The surface covered by this binder lies toward the C-terminal end of a bacterial maltose/galactoside acetyltransferase domain-containing protein, where strands and loops expose hydrophobic side chains beside several arginines. All structures and outcomes here were computed, and none came from an assay.

Target: MELERVNMRDESYQASVQEIHRCGKLCFHINQTEPHSEEGRKLTDELFESPLPEGSVIFPPMQIDLGKNIKIGKNVIINHNLTCMSRGSIEIEDDVMIGPEVALLTANHDFADHWVLLCGKIHIKRNAWIGARAVILPGVTVGENAVVAAGAVVTKDVQANTVVGGNPARVIRRLEV

Starting antibody Fv: VH: QVQLQESGPGLVKPSETLSLTCTVSGFSITGYFWHWVRQAPGKGLEWLGVIYFRGITAYNTPFTSRLTISVDTSKNQFSLKLSSVTAADTAVYYCARDNLIYGDHWGQGTLVTVSS VL: EIVLTQSPDFQSVTPKEKVTITCRASQSVEDALHWYQQKPDQSPKLLIKHATTLDSGIPSRFSGSGSGTDFTLTINSLEAEDAATYYCQQSWYVKETFGQGTKLEIK

Co-folded model of the target and the binder:
Amino acid sequence: MELERVNMRDESYQASVQEIHRCGKLCFHINQTEPHSEEGRKLTDELFESPLPEGSVIFPPMQIDLGKNIKIGKNVIINHNLTCMSRGSIEIEDDVMIGPEVALLTANHDFADHWVLLCGKIHIKRNAWIGARAVILPGVTVGENAVVAAGAVVTKDVQANTVVGGNPARVIRRLEV
Amino acid sequence: QVQLQESGPGLVKPSETLSLTCTVSGFSITGYFWHWVRQAPGKGLEWLGVIYFRGITAYNTPFTSRLTISVDTSKNQFSLKLSSVTAADTAVYYCARDNLIYGDHWGQGTLVTVSS
Amino acid sequence: EIVLTQSPDFQSVTPKEKVTITCRASQSVEDALHWYQQKPDQSPKLLIKHATTLDSGIPSRFSGSGSGTDFTLTINSLEAEDAATYYCQQSWYVKETFGQGTKLEIK
């Protein structure tokens, strides 16, 4: 799985800089607004540039750098203190549950040239469960019904119907379909 | 501190349904795997089943037609129903929490006797 | 189904002896094999997790080894309080299984 190279020096990166500024301001206001208020909901919808789908909720505070690069399905529950670096895009399918203090990191810096981002999509498939304080790295797909244990650092795809844990995460249990 | 307590009738008639509830206190039931394990008098431990994430269950094969495990998140409880019991179902029944890696908390167990 | 077969089923032991209990899995369970101690009228107590890691508060005379299909619990210098039944348990598959148990008695 190759990652996309994004040179932050390029003029084409200025759209990302503008989106980061937009989302920084929105997250600041969301995180200072009463949870579940009408104002908080409107700001959250603006952050993602669409209403959250039916049954989905995200609890503040949150830190999201490119909100328009994130797609959220139905019946998704995202707990407090989500961190997203979403230049590589994030897709969260239906019925996913994300625990508190999870980091979804779709970008890393190239070691040889720190002005180059190595970006890869994070895809969290239906019914997956992401434990508290888990870190998901660029380009990772978390398979259907998979469970990421609390505190795991996920460096590779997670097979459907498995539990992974540790740093780096490894399969610790197989679930049945 | 997490505490698990099994409750239910200590005596069940043959052919009826054994019904037990595990009440979890000191911690939310969400985020863990919840097991039922039993031990017949003088015998070893027998895993019955588990319930986890959004009500997904897995049952020990001999029990798939008779066993139902369910969860009530509003009461912070999970439950066991075992239908069509016989004397062979007489055992101490344990509920247990699984932190996704291993069972880290066990209830004290409750004896259920199947007798006329 | 994963069958765990312990050996021996029963052993009468003298204090200070080294005791070895084995658990053989019918197929690989990687390192997802755990050891429990159970005294009469008590719930099982976790001793060793993931084949080799002592649980918090467990005396260092207990140790575990193995991976895949063959696992060993060792009590290096047996104490009287170690008289109990010992079970191995696999969690590699969500349908968990226990070994049949090994009962240790003090002679």

Numbering is sequential along each chain, and residues not marked heavy or light are the target's. In the starting model, Arg173 formed salt bridges with heavy Asp98 and light Glu96, while CDR-L3 paired with the backbone of Arg174. Heavy-chain aromatics covered Trp129 and Leu175. Each variant was compared with the parent sequence, meaning the best design up to that point.

Heavy Tyr32→His + light Ser91→Thr + light Tyr93→His was predicted to bind more strongly than the start, and became the parent sequence. Light Thr91 kept the backbone hydrogen bond to Arg173, but light His93 only grazed Arg174, where tyrosine had packed. Heavy residues 32 and 33 both lost touch with Trp129. These contacts did not explain the gain, and no single edit could be credited.

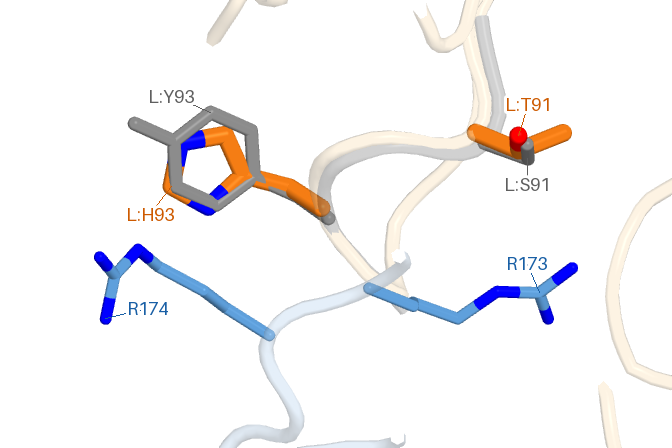
Light Tyr93→His + light Ser91→Thr beside Arg173 and Arg174, with old side chains gray, new ones orange and target residues blue. The close-ups each come from a single predicted structure, whose polar contacts are dashed; only those that persist from model to model count as bonds in the text.

For light Trp92→Leu, the prediction came out worse than for the parent sequence. Tryptophan had lain against Val171, Ile172 and Arg174, whereas leucine kept only the backbone hydrogen bond to Arg174. The shorter, branched side chain probably could not span this patch, and gains elsewhere, including a salt bridge from light Glu30 to Arg174, did not compensate.

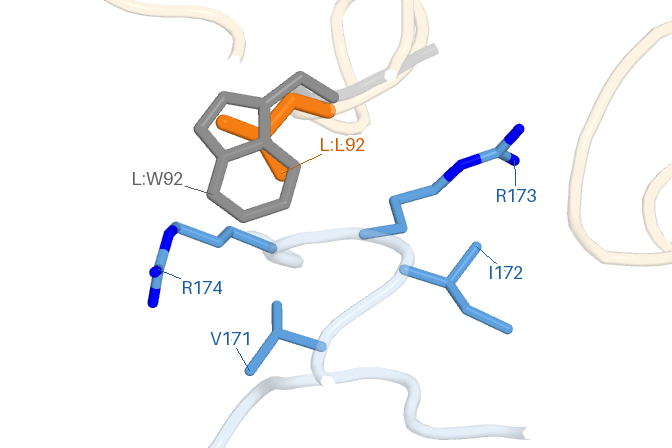
Light Trp92→Leu with target residues Val171 to Arg174.

When heavy Gly31→Ile + light Trp92→Met + light Val94→Asn was applied, predicted binding went down. Heavy Ile31 settled against Trp129 and light Asn94 added a hydrogen bond to the Glu176 backbone. Light Met92, however, covered only Ile172 of the tryptophan's patch, and heavy Arg54 lost contact with Met97. The cost could not be assigned to one edit.

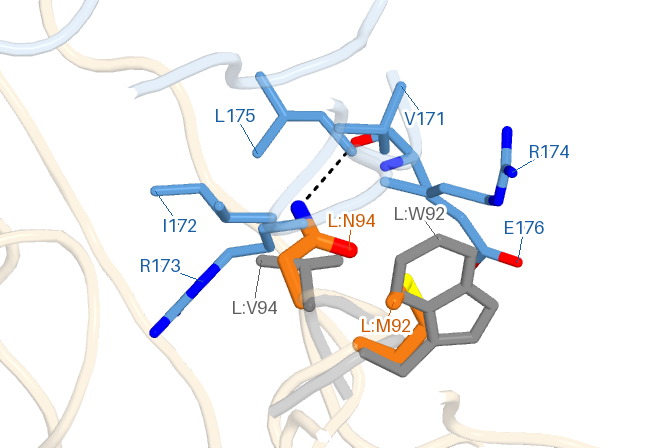
Light Val94→Asn + light Trp92→Met along target residues Val171 to Glu176.

Heavy Tyr52→Phe + light Thr91→Ser + light His93→Tyr was modelled as binding far more weakly than the parent sequence. Heavy Phe52 still rested on Leu175 and light Ser91 still bonded to Arg173. The clearest change lay elsewhere, as light Lys95 lost its packing and salt bridge with Glu176. Contacts at the edited positions did not account for so large a drop.

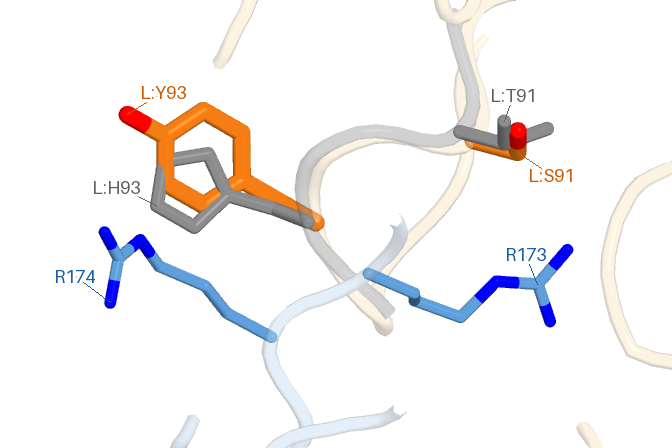
Light Thr91→Ser + light His93→Tyr near Arg173 and Arg174.

Heavy Ile101→Glu gave a better prediction than the parent sequence and was carried forward. In the parent, this CDR-H3 isoleucine had only brushed Ile172 and Arg173, while glutamate packed against Ile172. Its methylene groups can make such a contact, and its negative charge may have suited the arginine-rich strand, although no new salt bridge appeared.

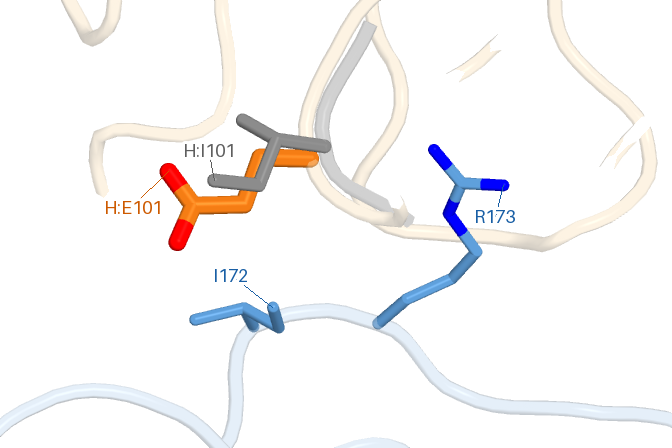
Heavy Ile101→Glu beside Ile172 and Arg173.

With heavy Leu100→Asn applied, expected binding fell steeply. Leucine had sat against Ala149, but asparagine made only glancing contacts with Val147, Ala149, Val163, Ile172 and Arg173. An amide gives up favorable interactions with water on entering an interface, and this largely nonpolar patch probably offered little in return.

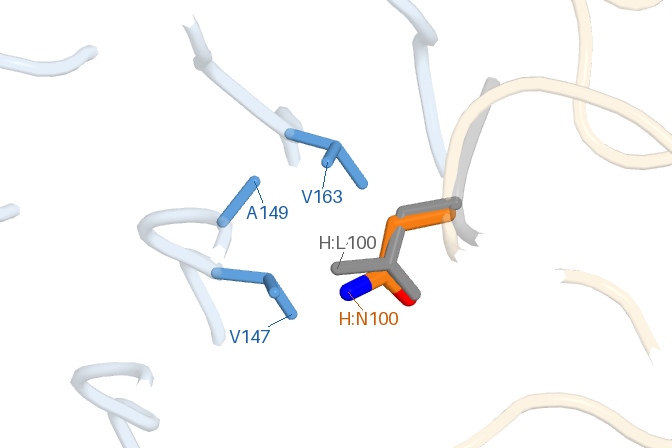
Heavy Leu100→Asn among Val147, Ala149 and Val163.

Evaluated alone, light Trp92→Met was predicted to bind about as strongly as the parent sequence, which stayed unchanged. Methionine lost Val171 but retained Ile172, Arg174 and the backbone hydrogen bond, while light Glu30 gained a salt bridge to Arg174. A long, flexible hydrophobic side chain apparently replaced the ring more fully than leucine had.

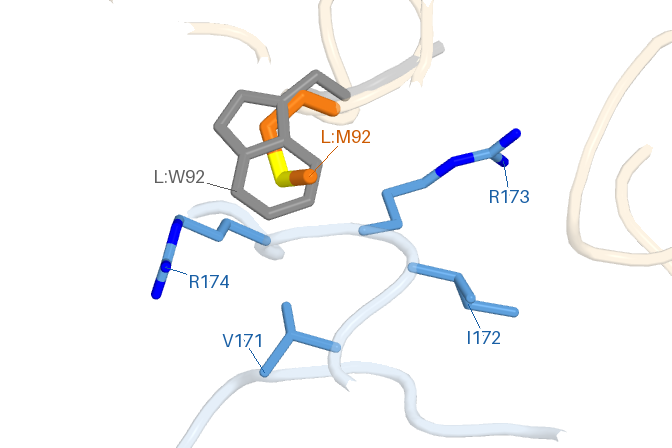
Light Trp92→Met with target residues Val171 to Arg174.

Light Lys95→Leu was computed to be roughly equivalent to the parent sequence and was not kept. The salt bridge to Glu176 disappeared, and leucine instead met the terminal Val177, as did light His93 and light Val94. The new packing may have offset the lost charge pair.

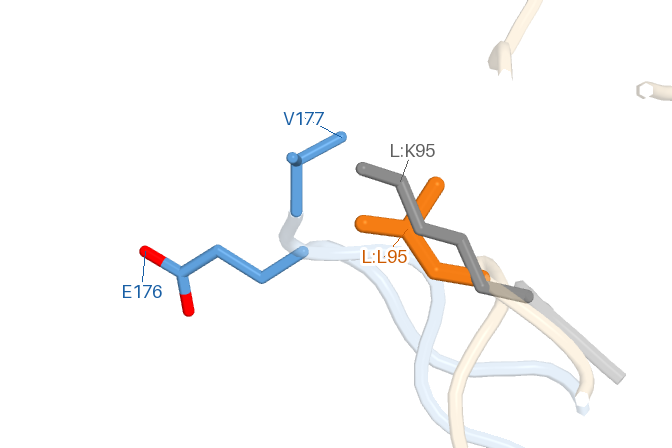
Light Lys95→Leu beside Glu176 and Val177.

When light Trp92→Glu was applied, predicted binding dropped sharply. The complex could not be modelled reliably, so the new contacts were unknown. A short, charged side chain was presumably a poor substitute for the ring over Val171 and Ile172, even with arginines nearby.

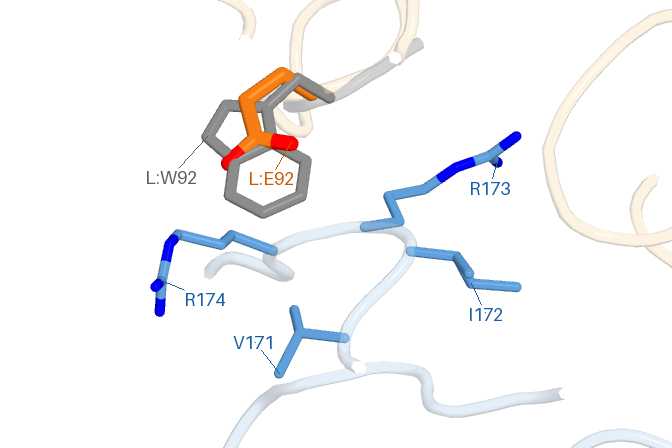
Light Trp92→Glu, laid onto the parent's pose, with target residues Val171 to Arg174.

Heavy Phe33→Ser + heavy Phe53→Met + light Asp31→Trp was expected to bind much more weakly than the parent sequence. No trustworthy pose emerged. In the parent, heavy Phe33 had covered Arg173 and Leu175, heavy Phe53 had covered Trp129 and Val147, and light Asp31 had paired with Arg170. Losing either ring or the charge could have contributed.

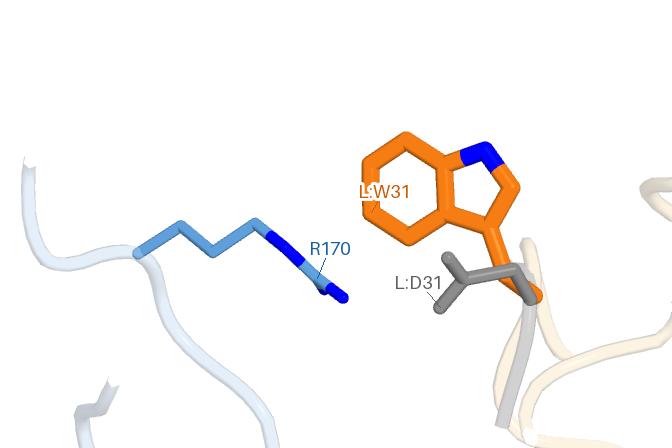
Light Asp31→Trp, superimposed on the parent's pose, beside Arg170.

For heavy Phe53→Tyr + light Asp31→Lys + light Val94→Ala, the prediction was far worse than for the parent sequence. The binder's placement was uncertain, leaving only the old contacts as a guide. Lysine may have been repelled by Arg170, alanine offered less surface to Arg173, Leu175 and Glu176, and tyrosine brought a hydroxyl to a hydrophobic contact. These effects could not be separated.

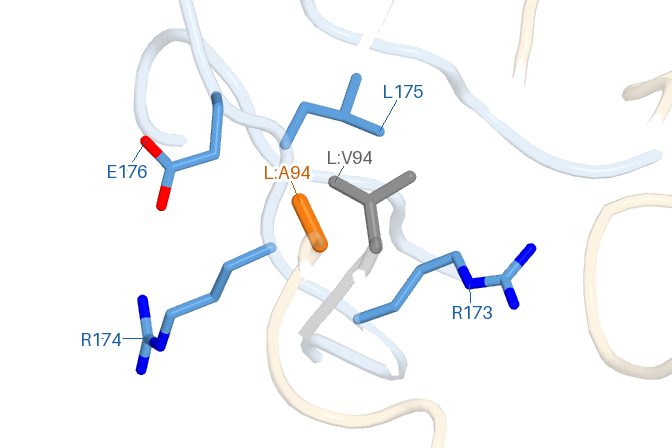
Light Val94→Ala with target residues Arg173 to Glu176.

With light Ala32→Gly + light Thr91→Ser + light His93→Tyr, computed binding stayed about flat, and the parent sequence was retained. Light Gly32 gave up a faint contact with Ile172, light Ser91 kept its bond to Arg173, and light Tyr93 leaned on Arg174. The latter two edits had also accompanied heavy Tyr52→Phe, which cast suspicion on that lost hydroxyl for the earlier drop, though the backgrounds differed.

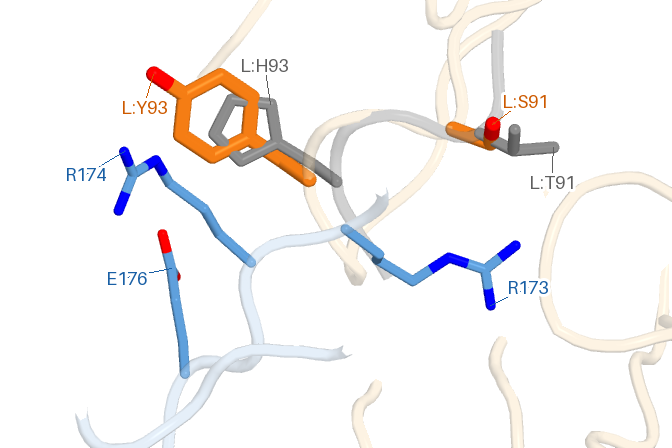
Light Thr91→Ser + light His93→Tyr with Arg173, Arg174 and Glu176.

Heavy Ile56→Arg was predicted to bind more strongly than the parent sequence and was carried forward. Isoleucine at this CDR-H2 position had made no lasting contact. Arginine packed against Asn145 and hydrogen-bonded to its backbone, and heavy Leu100 gained a backbone hydrogen bond to Arg173. The longer side chain, tipped with hydrogen-bond donors, probably helped by reaching a loop that isoleucine could not.

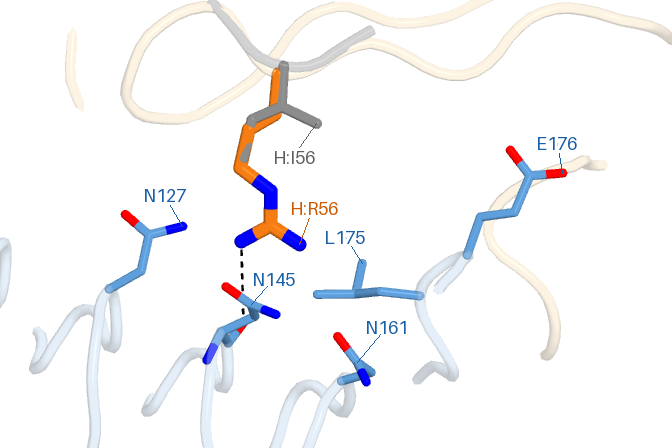
Heavy Ile56→Arg with Asn127, Asn145, Asn161, Leu175 and Glu176.

Heavy Phe33→Ser + heavy Phe53→Arg + heavy Glu101→Gln gave a much worse prediction than the parent sequence. No dependable structure was obtained. The edits removed the rings that had covered Arg173, Leu175, Trp129 and Val147, and made the binder more positive opposite a basic strand. Either change was a plausible cause.

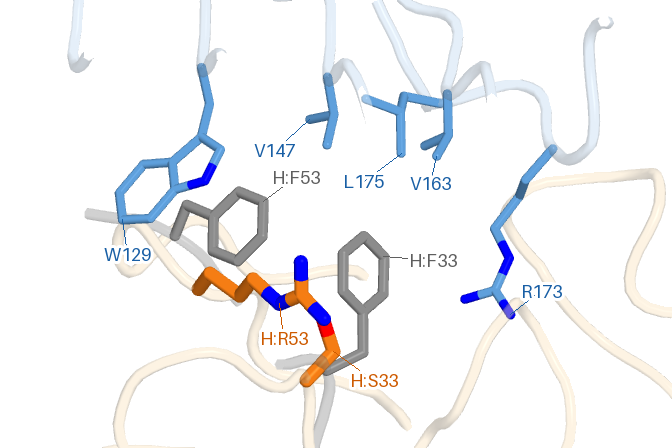
Heavy Phe53→Arg + heavy Phe33→Ser, laid onto the parent's pose, with Trp129, Val147, Val163, Arg173 and Leu175.

The best design overall carried heavy Tyr32→His + heavy Ile56→Arg + heavy Ile101→Glu + light Ser91→Thr + light Tyr93→His. It was predicted to bind far better than the start, and its interface was modelled with confidence.

Final design: VH: QVQLQESGPGLVKPSETLSLTCTVSGFSITGHFWHWVRQAPGKGLEWLGVIYFRGRTAYNTPFTSRLTISVDTSKNQFSLKLSSVTAADTAVYYCARDNLEYGDHWGQGTLVTVSS VL: EIVLTQSPDFQSVTPKEKVTITCRASQSVEDALHWYQQKPDQSPKLLIKHATTLDSGIPSRFSGSGSGTDFTLTINSLEAEDAATYYCQQTWHVKETFGQGTKLEIK

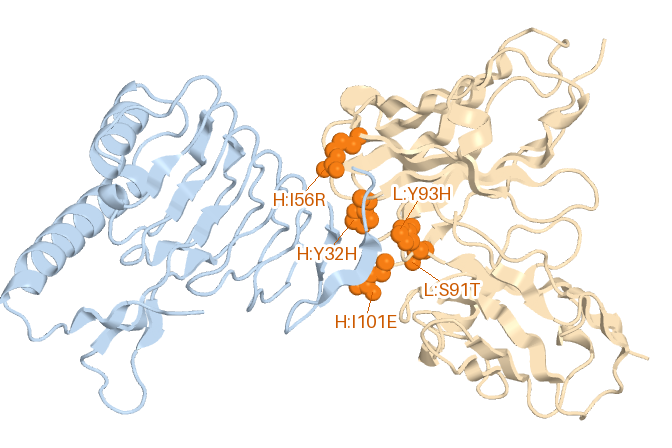
The final complex, with the target pale blue, the binder pale orange and side chains that differ from the start as orange spheres.

The predictions favored a binder that gripped the stretch from Arg170 to Glu176. Light residues 91, 92 and 94 supplied backbone hydrogen bonds, while acidic side chains at light 31, light 96 and heavy 98 paired with Arg170 and Arg173. Single edits supported a large hydrophobic residue, tryptophan or methionine, at light 92, leucine at heavy 100 over Ala149, glutamate at heavy 101 beside Ile172, and arginine at heavy 56 reaching Asn145. Light 95 accepted either lysine or leucine.

The case for keeping heavy Phe33, heavy Tyr52, heavy Phe53, light Asp31 and light Val94 was less direct, since they changed only alongside other residues. The predictions argued against leucine or glutamate at light 92, a polar amide at heavy 100, and combinations that stripped the heavy chain's aromatic cover or removed the negative charge facing Arg170.